Q: The target is a DUF2493 domain-containing protein from a marine sediment metagenome: MKLLVTGDREWDRTDSMVDAFEDLFGTYNVKPSDIILIHGNCRGADKMAGEIGEFLGIDVRSYPAHWRHTDECLKDCREMQGRPAGVIRNGKMLTDNPDIELALSFHTDLAKSKGTGDMCRRVDKAGIDRRHFDD

The starting design is a 65-residue minibinder: MSKKEKLKEAEDEFLTKVMILKLRFKIKVEDYGEDVDDALKTFHEDMDKALEAYRETVKKIEEEQ

Folding the sequences together gives this model.
């Protein structure tokens, strides 16, 4: 199963996220080694999911946004750089992973979010099942 | 599905539960500052339940023809 996680940069409910993963394992009859976890490498929900995933033995793959270019970014990165780099990264996560089967979103007020809201809209438009957690 | 495959699935399910219980214990102590003895009691109780469930599953598989 390829799994996407997105959410609040202020998400601090570690227990809630563990509950969501355990429910996922039971509902889809999967174990940690069957999962590839995709996240945007933001603080909060993204990094929390990465840490939990690593503890559980999940194959964790992060997609950081390139907010600034370095000399090492000259190849394919420059055309992707710009405002908003997080939105470009969100698009790339889906383009590079057309086989995502499920998304988890963690945000207390999704309607007011910018980055999490953008990712959720893209996930929904792609027809990917999404489970939302507001605490 | 073969008996061998069913036994492997049962083992994998049990080991996944053990990893979850270890993570919950770690979170309780490190993130929430819970008393270690209280967290250990919960961990042991949940581990006993997981082990019993695993033993029941193995017993049922071993009784299959």
């Amino acid at each position: 199963m390829k799994l996407l996680v997105t959410g609040d940069r202020e998400w601090d409910r570690t227990d809630s996220m563990v509950d969501a993963f355990e429910d996922l394992f039971g509902t889809y009859n999967v174990k940690p080694s069957d999962i590839i976890l995709i996240h945007g490498n933001c603080r909060g929900a993204d990094k929390m999911a990465g840490e939990i995933g690593e503890f559980l033995g999940i194959d964790v793959r992060s997609y950081p946004a390139h907010w600034r270019h370095t000399d090492e970014c000259l190849k394919d990165c420059r055309e992707m750089q710009g405002r908003p780099a997080g939105v470009i990264r969100n698009g790339k996560m889906l383009t590079d992973n057309p086989d995502i089967e499920l998304a988890l979103s963690f945000h207390t007020d999704l309607a007011k979010s910018k980055g999490t809201g953008d990712m959720c809209r893209r996930v929904d438009k792609a027809g990917i099942d999404r489970r939302h957690f507001d605490d | 599905m073969s008996k061998k495959e069913k036994l492997k699935e049962a083992e994998d399910e049990f080991l996944t539960k053990v990893m979850i219980l270890k993570l919950r214990f770690k979170i309780k102590v490190e993130d929430y500052g819970e008393d270690v003895d209280d967290a250990l009691k919960t961990f042991h109780e949940d581990m006993d339940k997981a082990l019993e469930a695993y033993r029941e599953t193995v017993k049922k598989i071993e009784e299959e023809q």

How does it sit on the target?

A: All structures and binding effects here are computed, not measured. The binder's first helix lays Thr16, Met19, Ile20 and Leu23 across a hydrophobic patch that includes target Val18, Phe25, Ile52, Phe55 and Leu56. Around it, binder Asp12 forms a salt bridge with target Lys31, Lys17 with target Glu22, and Arg24 with target Asp19 and Glu22.

Q: What does the binder mutation Glu11Lys do?

A: Predicted binding is about the same, so the parent sequence stays. Neither side chain steadily touches the target, which may be why reversing the charge matters little.

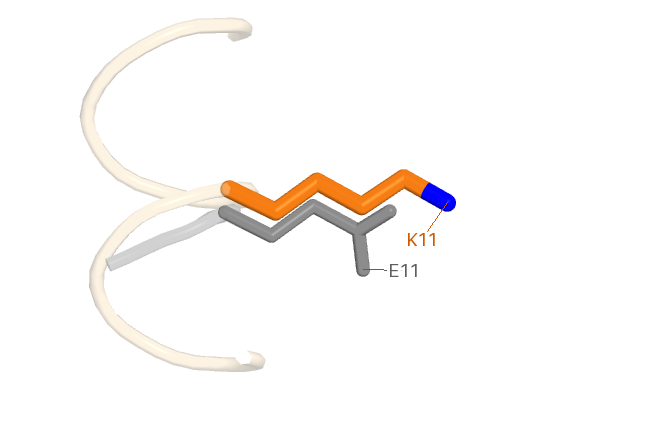
Glu11Lys is shown with the old side chain gray and the new one orange; target residues, otherwise blue, are too distant to appear. Dashes in these pictures mark polar contacts in a single prediction; only those that persist from model to model count as bonds in the text.

Q: And Glu13Gln?

A: It is predicted to boost binding, and this mutant becomes the parent sequence. The glutamate has no steady partner, whereas the glutamine amide hydrogen-bonds to target Asn29, a likely source of the gain.

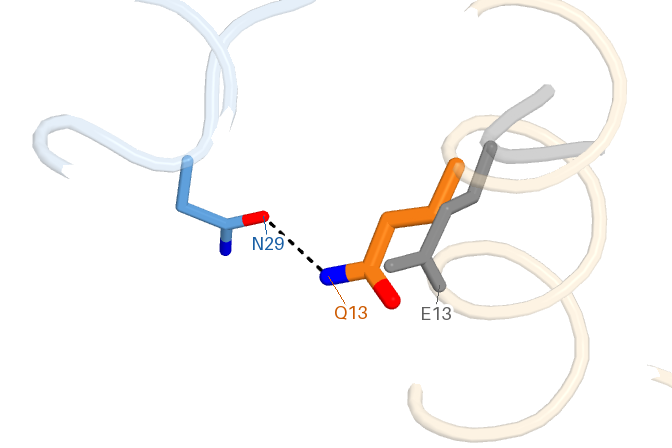
Glu13Gln is shown with target Asn29.

Q: What about Glu9Gln+Tyr32His?

A: The pair boosts predicted binding and is carried forward. Binder position 9 trades a hydrogen bond to target Asn29 for packing against it. His32 keeps tyrosine's hydrogen bond to target Asp15 without the packing. These contacts don't explain the gain.

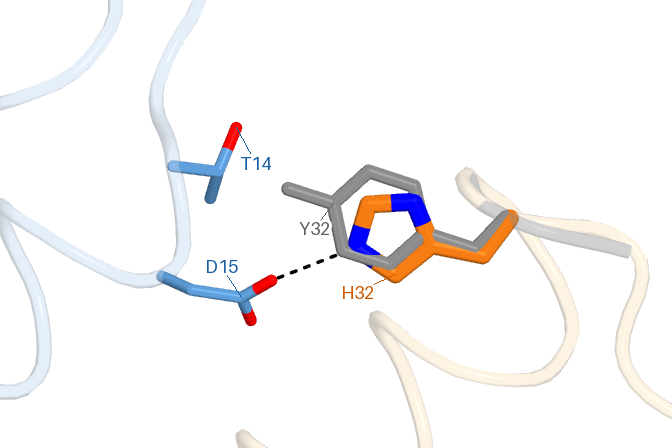
Tyr32His is shown with target Thr14 and Asp15.

Q: How does Lys22Val fare?

A: It is predicted to diminish binding and is dropped. Valine still meets target Phe55, but binder Gln13, Ile20 and Arg24 lose contact with target Asn29, Phe25 and Val18, respectively. Branching close to the backbone may unsettle the helix here.

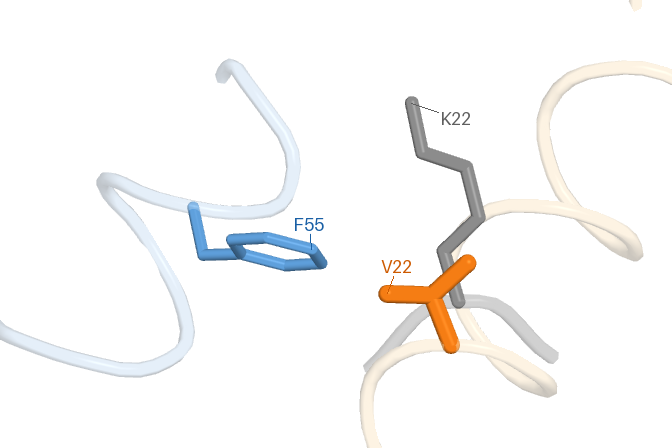
Lys22Val appears beside target Phe55.

Q: What happens with Gln9Arg+Asp12Leu+Met19Ile+Leu23Phe?

A: Predicted binding diminishes sharply, and the binder shifts. Binder positions 9 and 19 keep their partners, but uncharged Leu12 cannot form the salt bridge to target Lys31, and Phe23 loses target Leu56. Binder His32 also loses its hydrogen bond. No single mutation can be blamed.

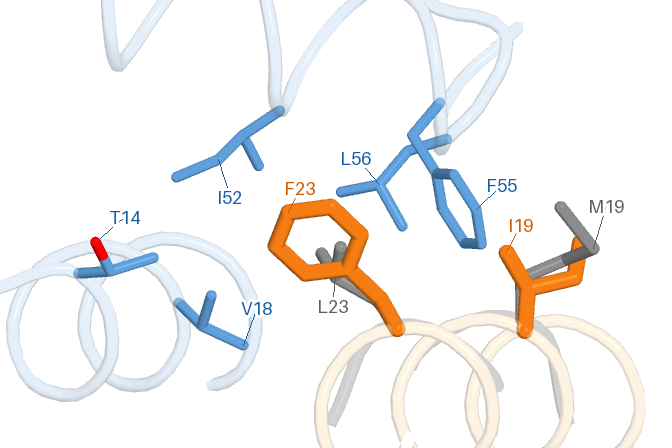
Leu23Phe+Met19Ile is shown with target Val18, Ile52, Phe55 and Leu56.

Q: And Leu23Arg+Lys26Arg+Ile27Ser+His32Tyr?

A: This mutant is predicted to diminish binding greatly. It cannot be placed reliably on the target, so its contacts are unknown. Putting a charge where binder Leu23 meets the hydrophobic patch is one plausible cause.

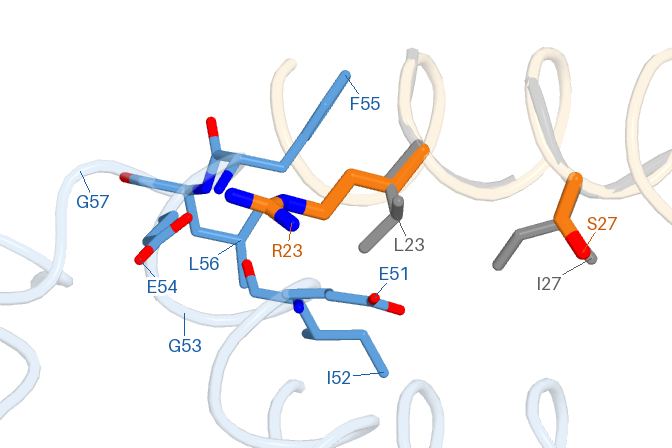
Leu23Arg+Ile27Ser is laid onto the parent sequence's pose, near target Ile52, Phe55 and Leu56.

Q: What does Ile20Val do?

A: Predicted binding holds about level, and the parent sequence stays. The shorter side chain keeps target Glu22 and Phe25 but gives up Val18 and Leu56, suggesting that the extra reach is dispensable.

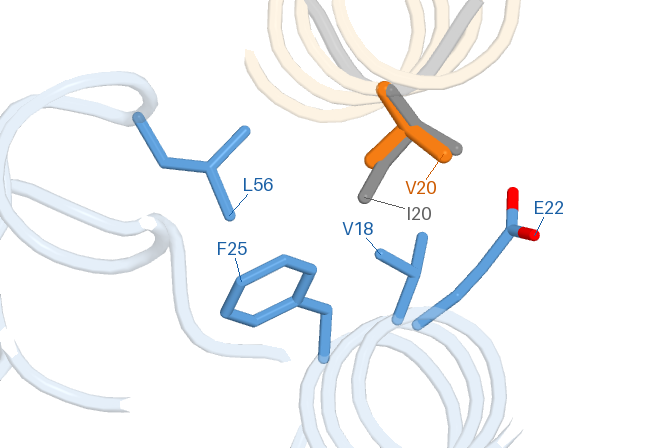
Ile20Val appears with target Val18, Glu22, Phe25 and Leu56.

Q: How about Met19Ala+Ile20Val+Lys22Ala+Asp31Ile?

A: Together they are predicted to boost binding, giving a new parent sequence. Ala19 only grazes target Phe55 and Leu56, where methionine packs; Val20 again reaches less far; and Ala22 still meets target Phe55. Ile31 rests against target Thr14, which aspartate hardly reaches, and binder His32 gains packing with target Asp15. A snugger fit there may explain the gain, though the mutation responsible isn't isolated.

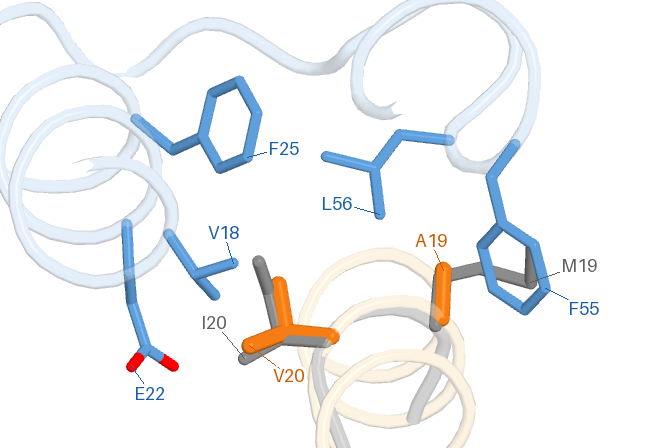
Ile20Val+Met19Ala is shown with target Val18, Glu22, Phe25, Phe55 and Leu56.

Q: What comes of Thr16Asn+Ile27Gln?

A: Predicted binding diminishes steeply. Asn16 keeps target Phe25 but exchanges Pro32 for Lys31 and a hydrogen bond to the target's Val30 backbone. Gln27 merely brushes target Thr14, where isoleucine packs. Despite further hydrogen bonds elsewhere, the amides may be poor substitutes for nonpolar packing.

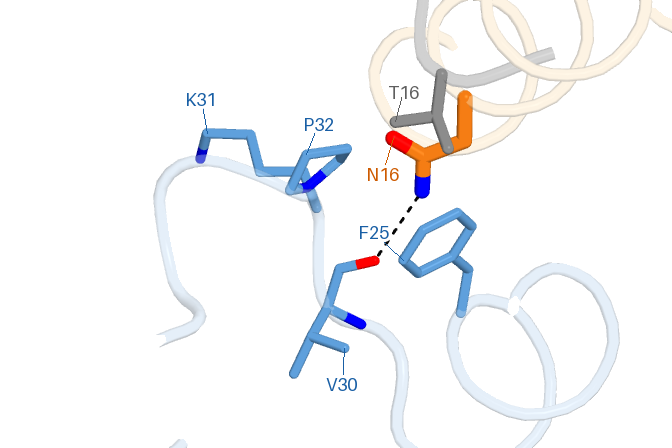
Thr16Asn appears with target Phe25, Val30, Lys31 and Pro32.

Q: And Val20Ile+Ala22Ser?

A: Little change in binding is predicted, so neither is kept. Ile20 regains target Val18 and Leu56 to no evident benefit, and serine meets target Phe55 as alanine does.

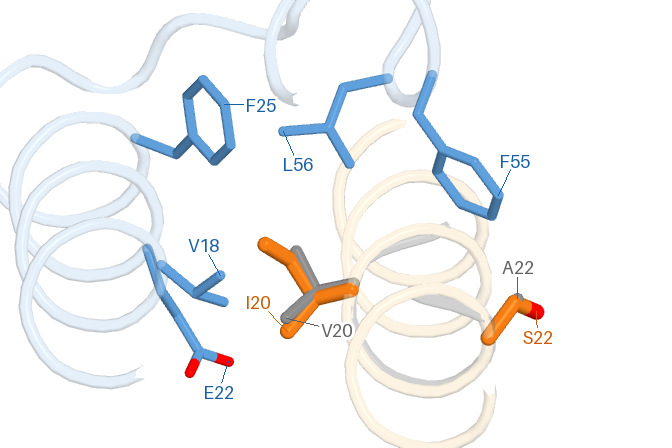
Val20Ile+Ala22Ser is shown with target Val18, Phe25, Phe55 and Leu56.

Q: What about Ile27Pro?

A: It is predicted to diminish binding severely. Proline still touches target Thr14, but binder Asp12 loses its salt bridge, Gln13 its hydrogen bond, and Val20 its contact with target Phe25. Lacking a backbone amide hydrogen, proline probably distorts the helix, with distant effects.

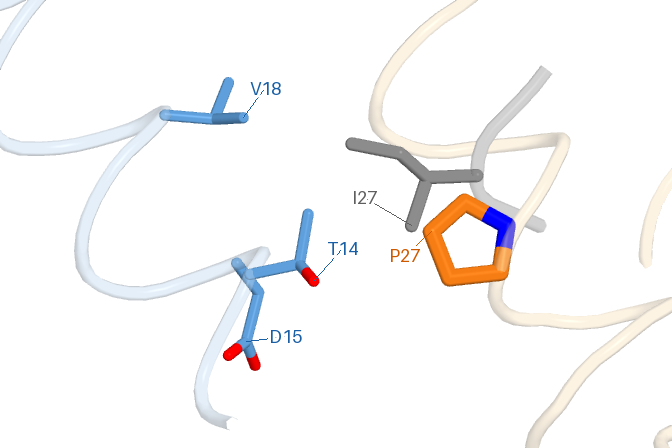
Ile27Pro appears with target Thr14, Asp15 and Val18.

Q: How does Asp12Pro+Leu23Ala+Ile27Leu+Ile31Val fare?

A: Predicted binding is greatly diminished. Pro12 forfeits the salt bridge to target Lys31, and Ala23 retains only target Phe55 from leucine's patch. Leu27 adds target Ile52, but Val31 scarcely reaches target Thr14, and binder His32 moves from target Asp15 to Thr14. Lost packing and a proline within the helix could both contribute.

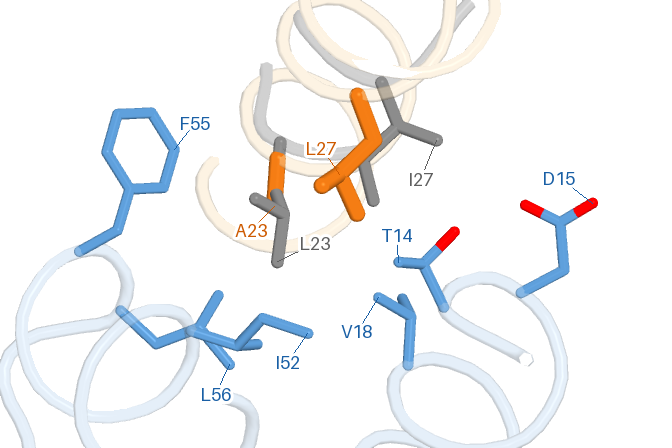
Leu23Ala+Ile27Leu is shown with target Thr14, Val18, Ile52, Phe55 and Leu56.

Q: And Ile27Val?

A: Binding is predicted to stay much the same, and the parent sequence stands. Valine, also branched and nonpolar, preserves the contact with target Thr14, though binder Ile31 loses its own.

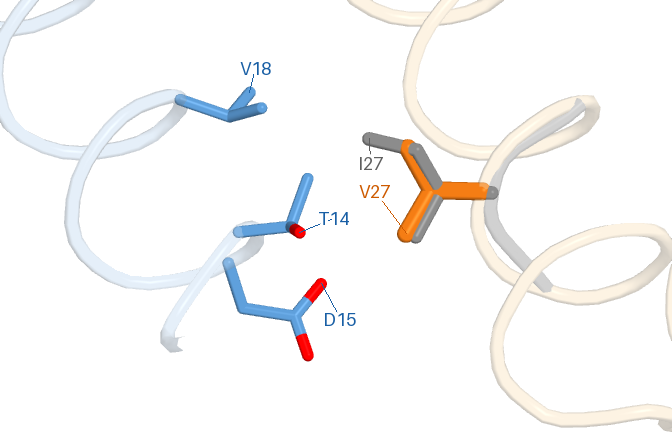
Ile27Val appears with target Thr14, Asp15 and Val18.

Q: What does Leu23Ser+Ile31Thr do?

A: It diminishes predicted binding by a wide margin. Ser23 keeps target Phe55 but loses Val18, Ile52 and Leu56. Thr31 only skims target Thr14, and binder His32 lets go of target Asp15. Small, polar serine seems ill suited to the hydrophobic patch, although both mutations may matter.

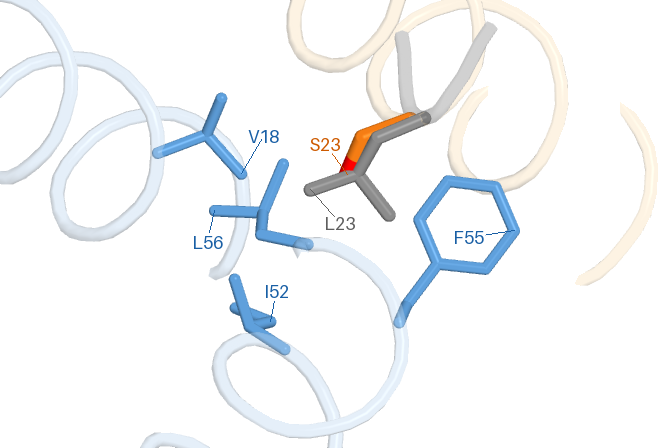
Leu23Ser is shown with target Val18, Ile52, Phe55 and Leu56.

Q: How about Ala22Leu+Leu23Phe?

A: The pair is predicted to diminish binding. Leu22 still meets target Phe55, while Phe23 exchanges target Leu56 for Thr14. Packing against target Asp15 passes from binder His32 to Ile27. The rigid ring may fit the patch less well than leucine, but its effect isn't isolated.

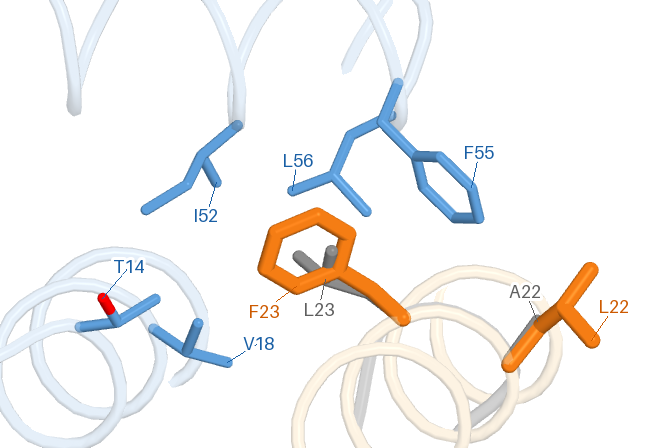
Leu23Phe+Ala22Leu appears with target Thr14, Val18, Ile52, Phe55 and Leu56.

Q: And Ser2Thr+Ile31Val?

A: Predicted binding is essentially unchanged, so neither is adopted. Binder position 2 lies in a loop, without lasting target contact either way. Val31 largely withdraws from target Thr14, suggesting that this contact isn't essential.

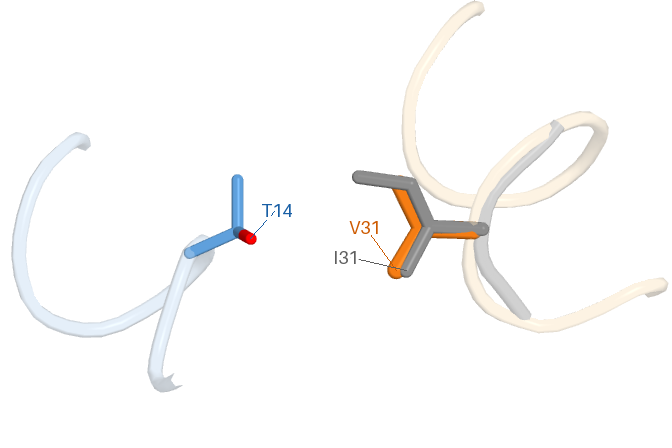
Ile31Val is shown with target Thr14.

Q: What happens with Asp12Gly+Leu23Met+Arg24Tyr+Ile27Thr?

A: Binding is predicted to diminish greatly, with the binder sitting differently. Gly12 loses target Lys31, Met23 loses target Val18 and Leu56, and Thr27 leaves target Thr14. Tyr24 meets target Thr14, Met48 and Glu51 in place of arginine's salt bridges. The lost charge pairs may help to position the helix.

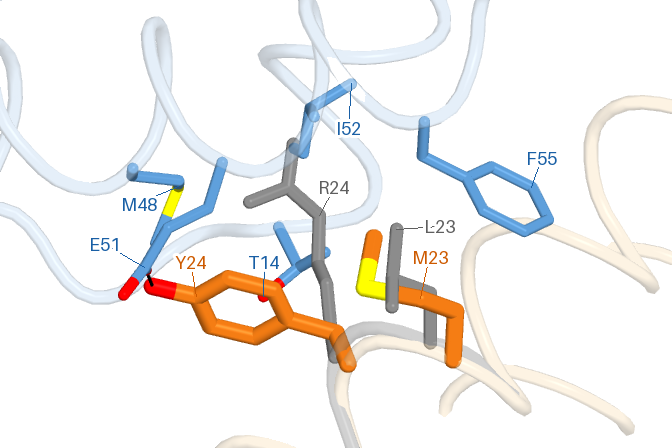
Arg24Tyr+Leu23Met is shown with the old binder laid onto the new pose, near target Thr14, Met48, Glu51, Ile52 and Phe55.

Q: Which design is best overall?

A: The one carrying Glu9Gln+Glu13Gln+Met19Ala+Ile20Val+Lys22Ala+Asp31Ile+Tyr32His, with a confidently modelled interface and predicted binding far better than at the start: MSKKEKLKQAEDQFLTKVAVLALRFKIKVEIHGEDVDDALKTFHEDMDKALEAYRETVKKIEEEQ

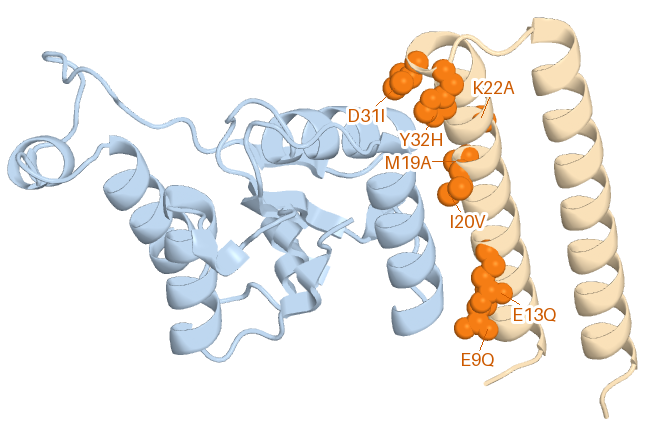
The final complex shows the target in pale blue, the binder in pale orange, and side chains changed from the start as orange spheres.

Q: What does this target want from a binder?

A: The predictions favor an unbroken helix with a nonpolar center and polar edges. Binder Leu23 covers target Val18, Ile52, Phe55 and Leu56; every mutant replacing it fares worse, though all carry other mutations too. Thr16 and either valine or isoleucine at 20 cover target Phe25, while isoleucine or valine suits 27 and 31, near target Thr14. Alanine suffices at binder positions 19 and 22.

At the edges, the favored design pairs Asp12 with target Lys31, Gln13 with target Asn29, Lys17 and Arg24 with the target's acidic stretch at Asp19 and Glu22, and His32 with target Asp15. The predictions argue against proline in the binding helix, valine at 22, and combinations that remove salt bridges or trade nonpolar packing for polar side chains.